User: A histidine on one helix of the ribonuclease VapC, from Betaproteobacteria, meets aromatic and aliphatic side chains of a 66-residue minibinder. What does the site around it look like?

Target sequence: MGLVVIDTNVVLDLFVFDDPAVAPLRAALVESRVAWIATEAMREELRRVLDYPHLARRLGATGADVVLADFDRHTRRVEPADKAPFTCRDPDDQRFIDLAVAHGAALLSKDAQVLALARRLVRVGVRVTRSWAPPTEEVGT

Starting binder: MPTLKDFEKDPDKLYKALEAFIKKNYGLDIFKLTRSQQEKYADKFVEAEYPKDAKKLKSIFTKYIR

Structure prediction before any mutation:
């Protein structure tokens, strides 16, 4: 069972926007084919983002609590990782890279600055993608 | 009419302007759209309503919806 680290923007697609592109990820999580690891800092970031006015309006009075409950249900909480030797220009994304590198986890992100590091991250066993795909495509490349 | 500076100071005003544009021109509720759909309609909005500032406004929108 592989490990995955999921950037906040993909978490929103999963639990807030219900984006069709995340359906394979949702299935893999529900069927325990992949394990989602996260730190408490990542949960706190999600909590803060859910307070953004447009998300609060979309979710309504209890929606943020439901999203956080879904996050807690699906994540394996782990300790923060030391900084990886790769620096993202967006400092808000650094913790996701650090965790993925420390665990050799796949990293799901739509952030251009994270994707710009994809070639370097692959060299240490971290595949960065916008969307989840079965592990077999990651092995041959 | 809101300006680029208004949207820079308060990105939620830009989001609300997009909401109105989508409802007026397509009869859709922005709160039923995926992020990808919101990005698509944001492109249409900024090109139609703010062609001189479209790139900058699109960047503001993308950062705001994270």
């Amino acid at each position: 069972m592989g490990l995955v680290v999921i950037d906040t923007n993909v978490v929103l697609d999963l639990f807030v926007f219900d984006d069709p592109a995340v359906a394979p990820l949702r299935a893999a999580l529900v069927e325990s084919r992949v394990a989602w690891i996260a730190t408490e800092a990542m949960r706190e970031e999600l909590r803060r983002v859910l307070d953004y006015p447009h998300l609060a309006r979309r979710l309504g009075a209890t929606g943020a609590d439901v999203v956080l409950a879904d996050f807690d249900r699906h994540t394996r909480r782990v300790e923060p990782a030391d900084k990886a030797p790769f620096t993202c220009r967006d400092p808000d994304d650094q913790r996701f890279i650090d965790l993925a590198v420390a665990h050799g986890a796949a990293l799901l992100s739509k952030d251009a600055q994270v994707l710009a590091l994809a070639r370097r991250l692959v060299r240490v066993g971290v595949r960065v993608t916008r969307s989840w795909a079965p592990p077999t495509e990651e092995v041959g490349t | 009419m809101p300006t680029l500076k208004d949207f820079e100071k308060d990105p939620d005003k830009l989001y609300k302007a997009l909401e109105a544009f989508i409802k007026k021109n397509y009869g859709l509720d922005i709160f039923k759209l995926t992020r990808s759909q919101q990005e698509k309609y944001a492109d249409k909005f900024v090109e139609a309503e703010y062609p001189k500032d479209a790139k900058k406004l699109k960047s503001i929108f993308t950062k705001y919806i994270r």

Reply: That is the target's His54, and the binder's Tyr15, Tyr64 and Ile65 rest against it. Nearby, target Arg57 and Arg58 offer positive charges on long side chains, while another patch includes Asn9, Asp13 and Phe17. All structures and outcomes here come from computed models of the complex, not from measurement.

User: What happens in the first trial, p.Tyr15Gln?

Reply: Tyr15, on the binder's second helix, lies against target His54. The replacement is predicted to be harmful, and the model finds no reliable placement for the binder. Glutamine probably cannot supply the broad, flat surface that tyrosine offers a histidine ring. The starting design stays.

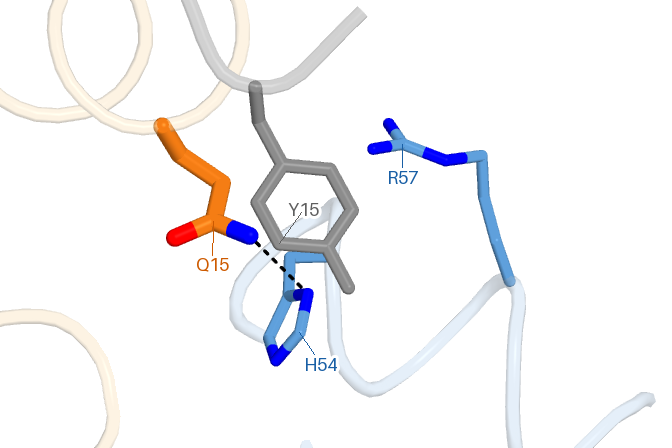
The p.Tyr15Gln site, with the old side chain in gray, the new one in orange, and target His54 and Arg57 in blue. Only one of the repeated predictions is pictured each time, with dashes for its possible hydrogen bonds; the text counts only contacts that most of the models share.

User: What about p.Lys13Leu + p.Lys16Glu + p.Gln38Met?

Reply: On the binder's second helix, Lys13 has no consistent target contact and Lys16 sits near the similarly charged target Arg57. Gln38, on the third, grazes target Phe17 and Arg58. Together the replacements are predicted to be harmful and are dropped. The binding arrangement becomes uncertain, even though glutamate might seem a better neighbor for Arg57, and the blame cannot be assigned to any one change.

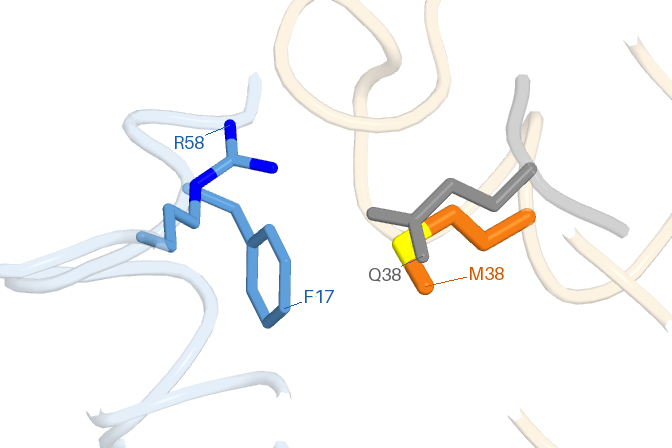
The p.Gln38Met site with target Phe17 and Arg58.

User: And p.Phe31Tyr + p.Arg35Met + p.Thr62Ile?

Reply: Phe31, in a binder loop, leans on target Arg57 and Arg58 and has a backbone hydrogen bond to Arg58. Arg35, on the third helix, touches target Asn9, Leu12 and Phe17, hydrogen-bonds to the Asn9 backbone and forms a salt bridge with Asp13. Thr62, on the fourth helix, has no lasting target contact.

This combination is predicted to be helpful and becomes the best design so far. Tyr31 keeps the old contacts and adds a hydrogen bond to Arg57, presumably through its hydroxyl. Met35 retains only Phe17, a natural partner for its nonpolar chain. Ile62 still does not engage the target, while binder Arg66 now touches target Asn9. This trial alone cannot divide the credit.

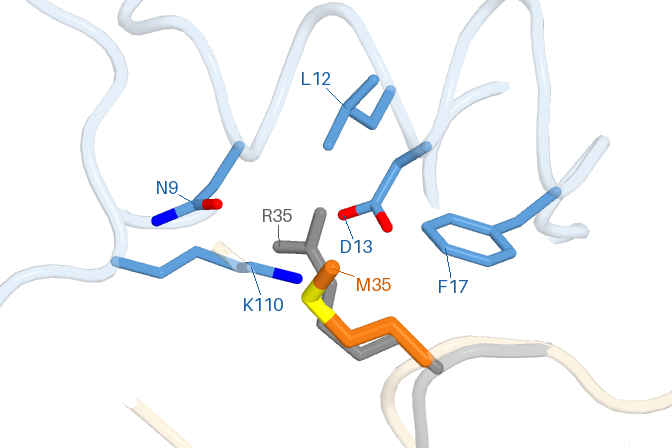
The p.Arg35Met site with target Asn9, Leu12, Asp13, Phe17 and Lys110.

User: How does p.Asp12Glu fare?

Reply: Asp12, on the binder's second helix, touches target Pro53 and forms a salt bridge with Arg57. Lengthening it is predicted to be very harmful, so aspartate stays. No dependable complex emerges. Since the charge is unchanged, the likely problem is reach or geometry.

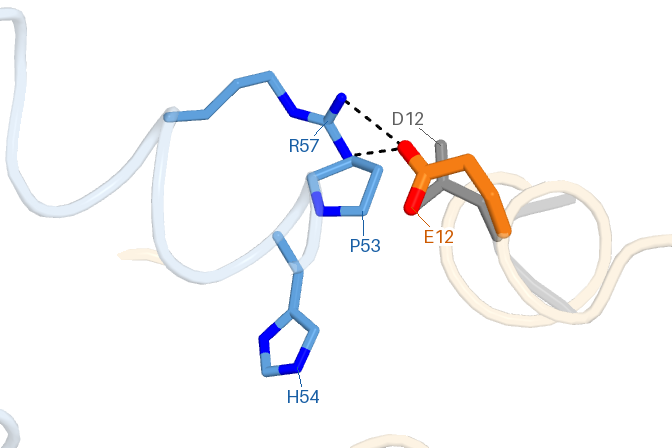
The p.Asp12Glu site with target Pro53, His54 and Arg57.

User: What does p.Tyr31Asp do?

Reply: The binder's Tyr31 lies along target Arg57 and Arg58, with hydrogen bonds to both. Aspartate here is predicted to be severely harmful and is not kept. The binder's position becomes unclear. Although a negative charge seems suited to arginines, this spot apparently needs a large ring for their side chains to rest on.

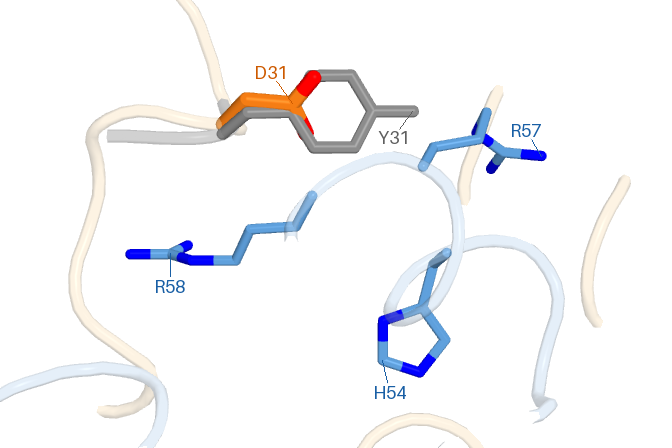
The p.Tyr31Asp site with target His54, Arg57 and Arg58.

User: What about p.Ile65Val?

Reply: Ile65, on the binder's fourth helix, contacts target His54. Valine is predicted to be helpful and joins the best design so far. It touches the same histidine, so the contacts do not explain the gain. Having one carbon fewer may allow a more comfortable fit.

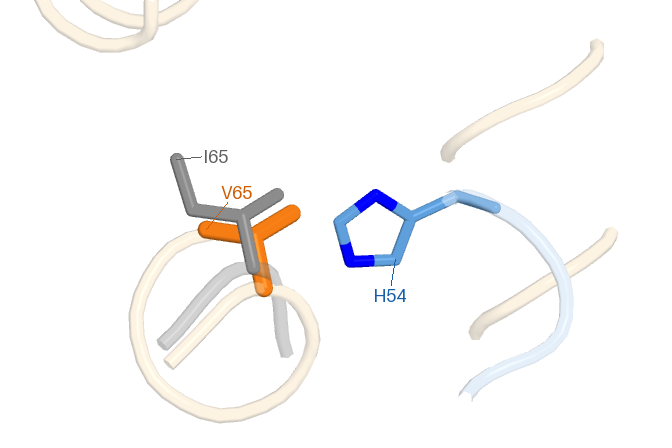
The p.Ile65Val site with target His54.

User: And next door, p.Tyr64Lys?

Reply: Binder Tyr64 also presses against target His54. This replacement is predicted to be strongly harmful, leaving no trustworthy binding arrangement, and tyrosine remains. Lysine removes a ring and brings positive charge toward a helix that already bears arginines. Either could account for the loss.

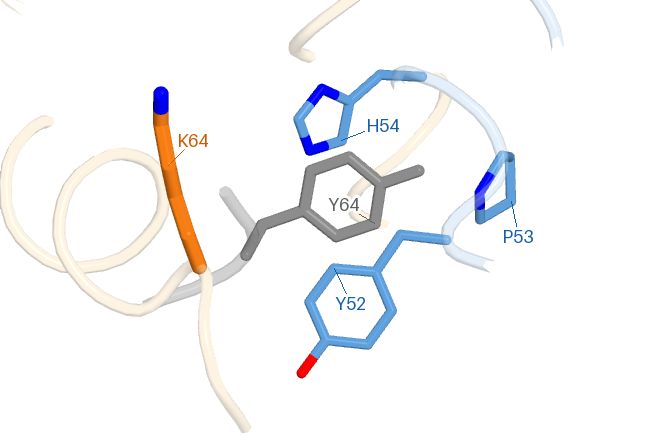
The p.Tyr64Lys variant laid onto the earlier design's pose, with target Tyr52, Pro53 and His54.

User: What comes of p.Asp12Ala + p.Tyr15Glu + p.Lys32Gln?

Reply: Binder Asp12 pairs with target Arg57, Tyr15 rests on target His54, and the loop residue Lys32 only brushes target Arg58. The set is predicted to be very harmful and is discarded. The model cannot settle where the binder sits. Losing both a salt bridge and an aromatic contact is a plausible cause, though the individual effects are not separated.

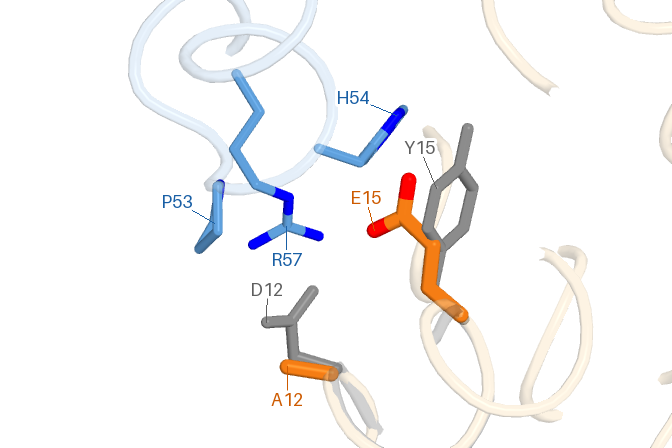
The p.Asp12Ala + p.Tyr15Glu sites with target Pro53, His54 and Arg57.

User: What happens with p.Met35Arg?

Reply: Binder Met35 lies against target Phe17. Restoring the original arginine is predicted to be highly harmful, so methionine stays. Arginine touches target Leu12 and Phe17 and regains the Asp13 salt bridge and the hydrogen bond to the Asn9 backbone, but it also sits near the positive Lys110. Elsewhere, binder Asp12 gains contact with target Pro53, and binder Tyr64 gains contact with target Tyr52 and a backbone hydrogen bond to His54.

More contacts therefore need not mean a better design. Repulsion from Lys110, or the cost of taking a charge out of water, may outweigh them. The reversal also suggests that methionine contributes to the earlier combined gain.

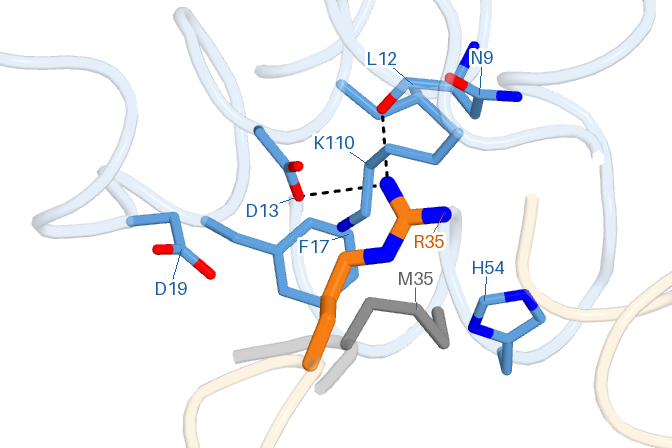
The p.Met35Arg site with target Asn9, Leu12, Asp13, Phe17, Asp19, His54 and Lys110.

User: How about p.Tyr15Ser?

Reply: Binder Tyr15 still sits against target His54. Serine is predicted to be very harmful and is rejected. As with glutamine, no convincing complex forms in the model. A hydroxyl on a short side chain seems no substitute for the ring.

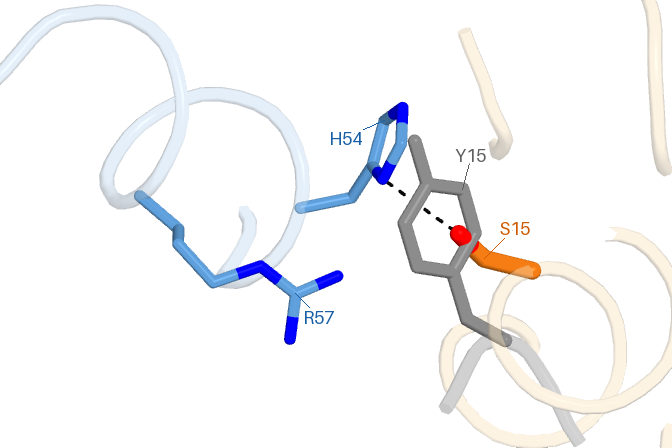
The p.Tyr15Ser site with target His54 and Arg57.

User: And p.Met35Tyr?

Reply: The partner of binder Met35 is target Phe17. Tyrosine in its place is predicted to be harmful, so methionine is retained. The new ring still meets Phe17, and binder Asp12 and Tyr64 both gain contact with target Pro53, none of which explains the decline. Perhaps a flexible, nonpolar chain fits here better than either a rigid ring or a charged group.

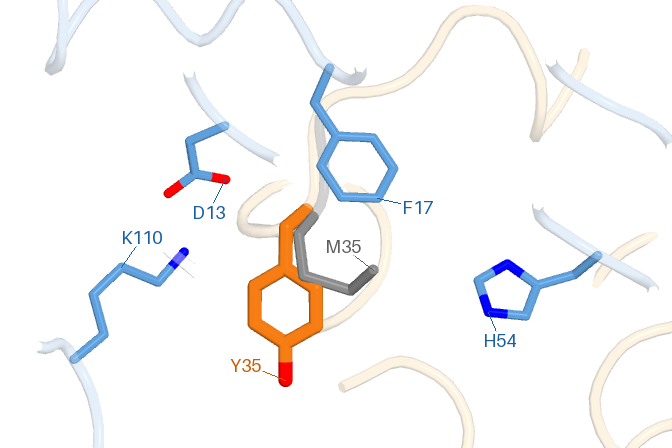
The p.Met35Tyr site with target Asp13, Phe17, His54 and Lys110.

User: What does p.Ile30Glu do?

Reply: Ile30, in the binder loop beside Tyr31, makes only glancing contact with target Arg58. The replacement is predicted to be severely harmful, with no well-defined placement on the target, and isoleucine stays. So light a contact hardly explains this. Isoleucine may instead support the binder's own fold, holding the loop in a way that a charged residue cannot.

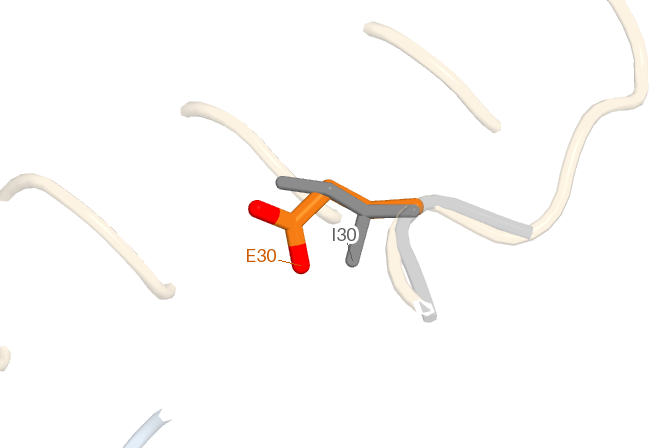
The p.Ile30Glu variant laid onto the earlier design's pose, with no target residue near enough to draw.

User: What about p.Asp12Glu now that the binder carries Val65?

Reply: In this design, Asp12 has just its salt bridge to target Arg57. Glutamate is again predicted to be very harmful and is not adopted. This time the model shows the salt bridge surviving, and binder Tyr31 gains contact with target His54. The contacts give no clear cause, but the longer side chain may keep the pairing only in a less favorable geometry.

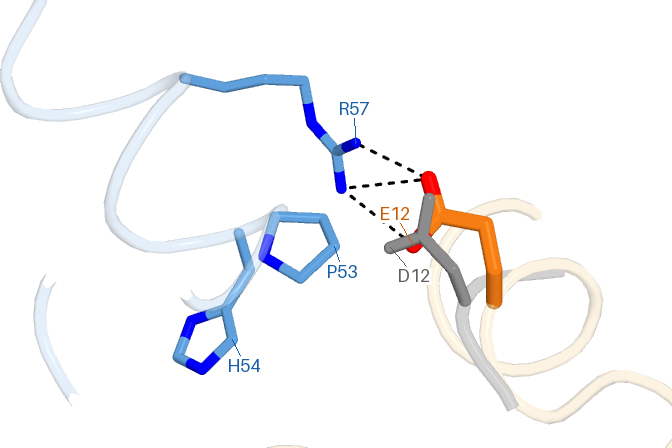
The p.Asp12Glu site with target Pro53, His54 and Arg57.

User: How does p.Met1Pro fare?

Reply: Met1, at the binder's amino terminus, has no persistent contact with the target. Proline is predicted to be helpful, giving a new best design so far. It has no such contact either, and a salt bridge between binder Arg66 and target Asp111 disappears. The interface does not account for this gain, and a stiffer terminus is only a guess.

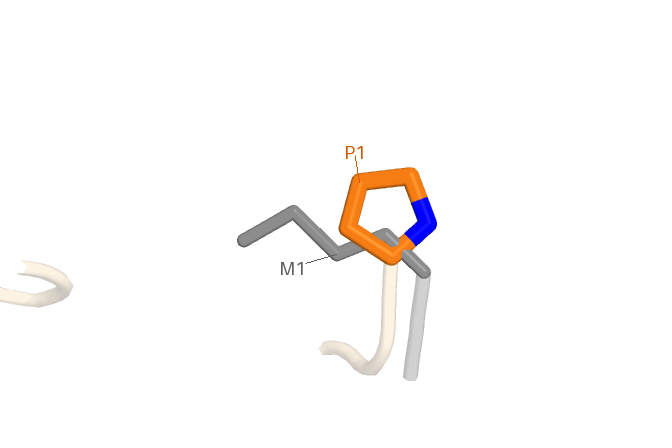
The p.Met1Pro site, with no target residue near enough to draw.

User: And p.Val65Ile?

Reply: Binder Val65 rests on target His54. Going back to isoleucine is predicted to be strongly harmful, so valine stays. Isoleucine still touches His54, and binder Asp12 picks up target Pro53. The contacts again leave the cause open, but both directions of this swap suggest that the smaller side chain fits better.

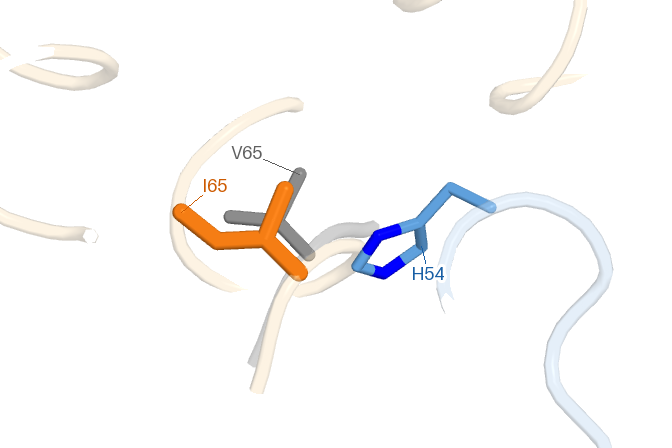
The p.Val65Ile site with target His54.

User: What happens with p.Phe61Tyr?

Reply: Phe61, on the binder's fourth helix, has no regular partner on the target. Adding a hydroxyl is predicted to be harmful, and phenylalanine is kept. Tyrosine finds no partner either, so the cause may lie within the binder, where a polar group could disturb helix packing.

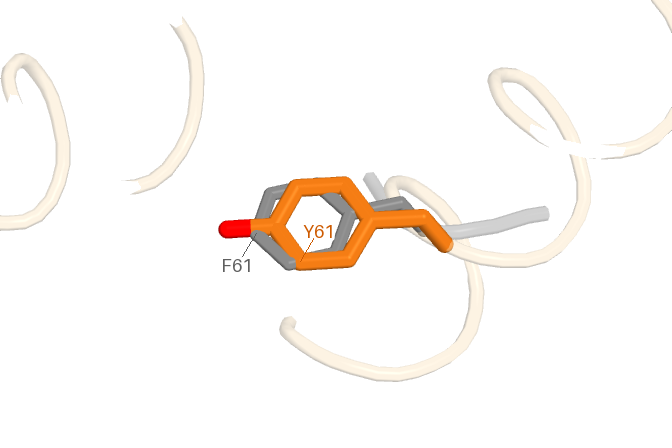
The p.Phe61Tyr site, with no target residue near enough to draw.

User: Which design is best overall?

Reply: It carries p.Met1Pro + p.Phe31Tyr + p.Arg35Met + p.Thr62Ile + p.Ile65Val. It is predicted to be far better than the start, and its interface is modeled with confidence.

Final binder: PPTLKDFEKDPDKLYKALEAFIKKNYGLDIYKLTMSQQEKYADKFVEAEYPKDAKKLKSIFIKYVR

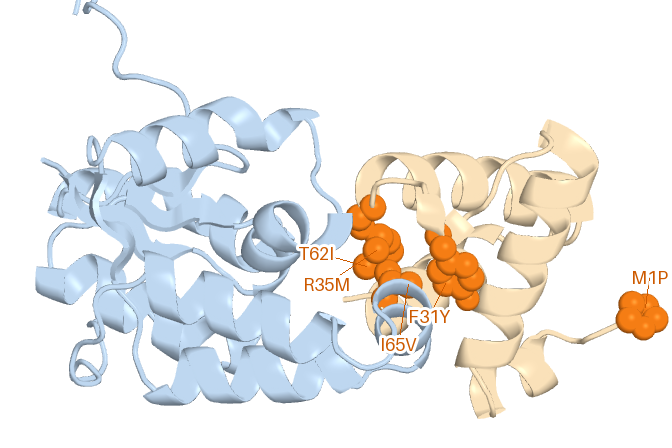
The whole final complex, with the target in pale blue, the binder in pale orange and the side chains that differ from the start as orange spheres.

User: So what does this target want from a binder?

Reply: The predictions favor surrounding target His54 with tyrosine rings at binder positions 15 and 64 and a compact valine at 65. For target Arg57 and Arg58, they favor a short aspartate at 12 to pair with Arg57 and an aromatic ring at 31, with backbone hydrogen bonds from binder Tyr31 and Leu33 to Arg58. Against target Phe17, they favor a flexible, nonpolar methionine at 35. Proline at 1 is favored for unclear reasons, while the separate value of Ile62 and of the Tyr31 hydroxyl is untested.

They disfavor trading the interface rings for polar or charged side chains, lengthening positions 12 or 65, and placing arginine or tyrosine at 35, even when that adds contacts. They also argue against making binder Ile30 or Phe61 more polar, although neither has much direct contact with the target.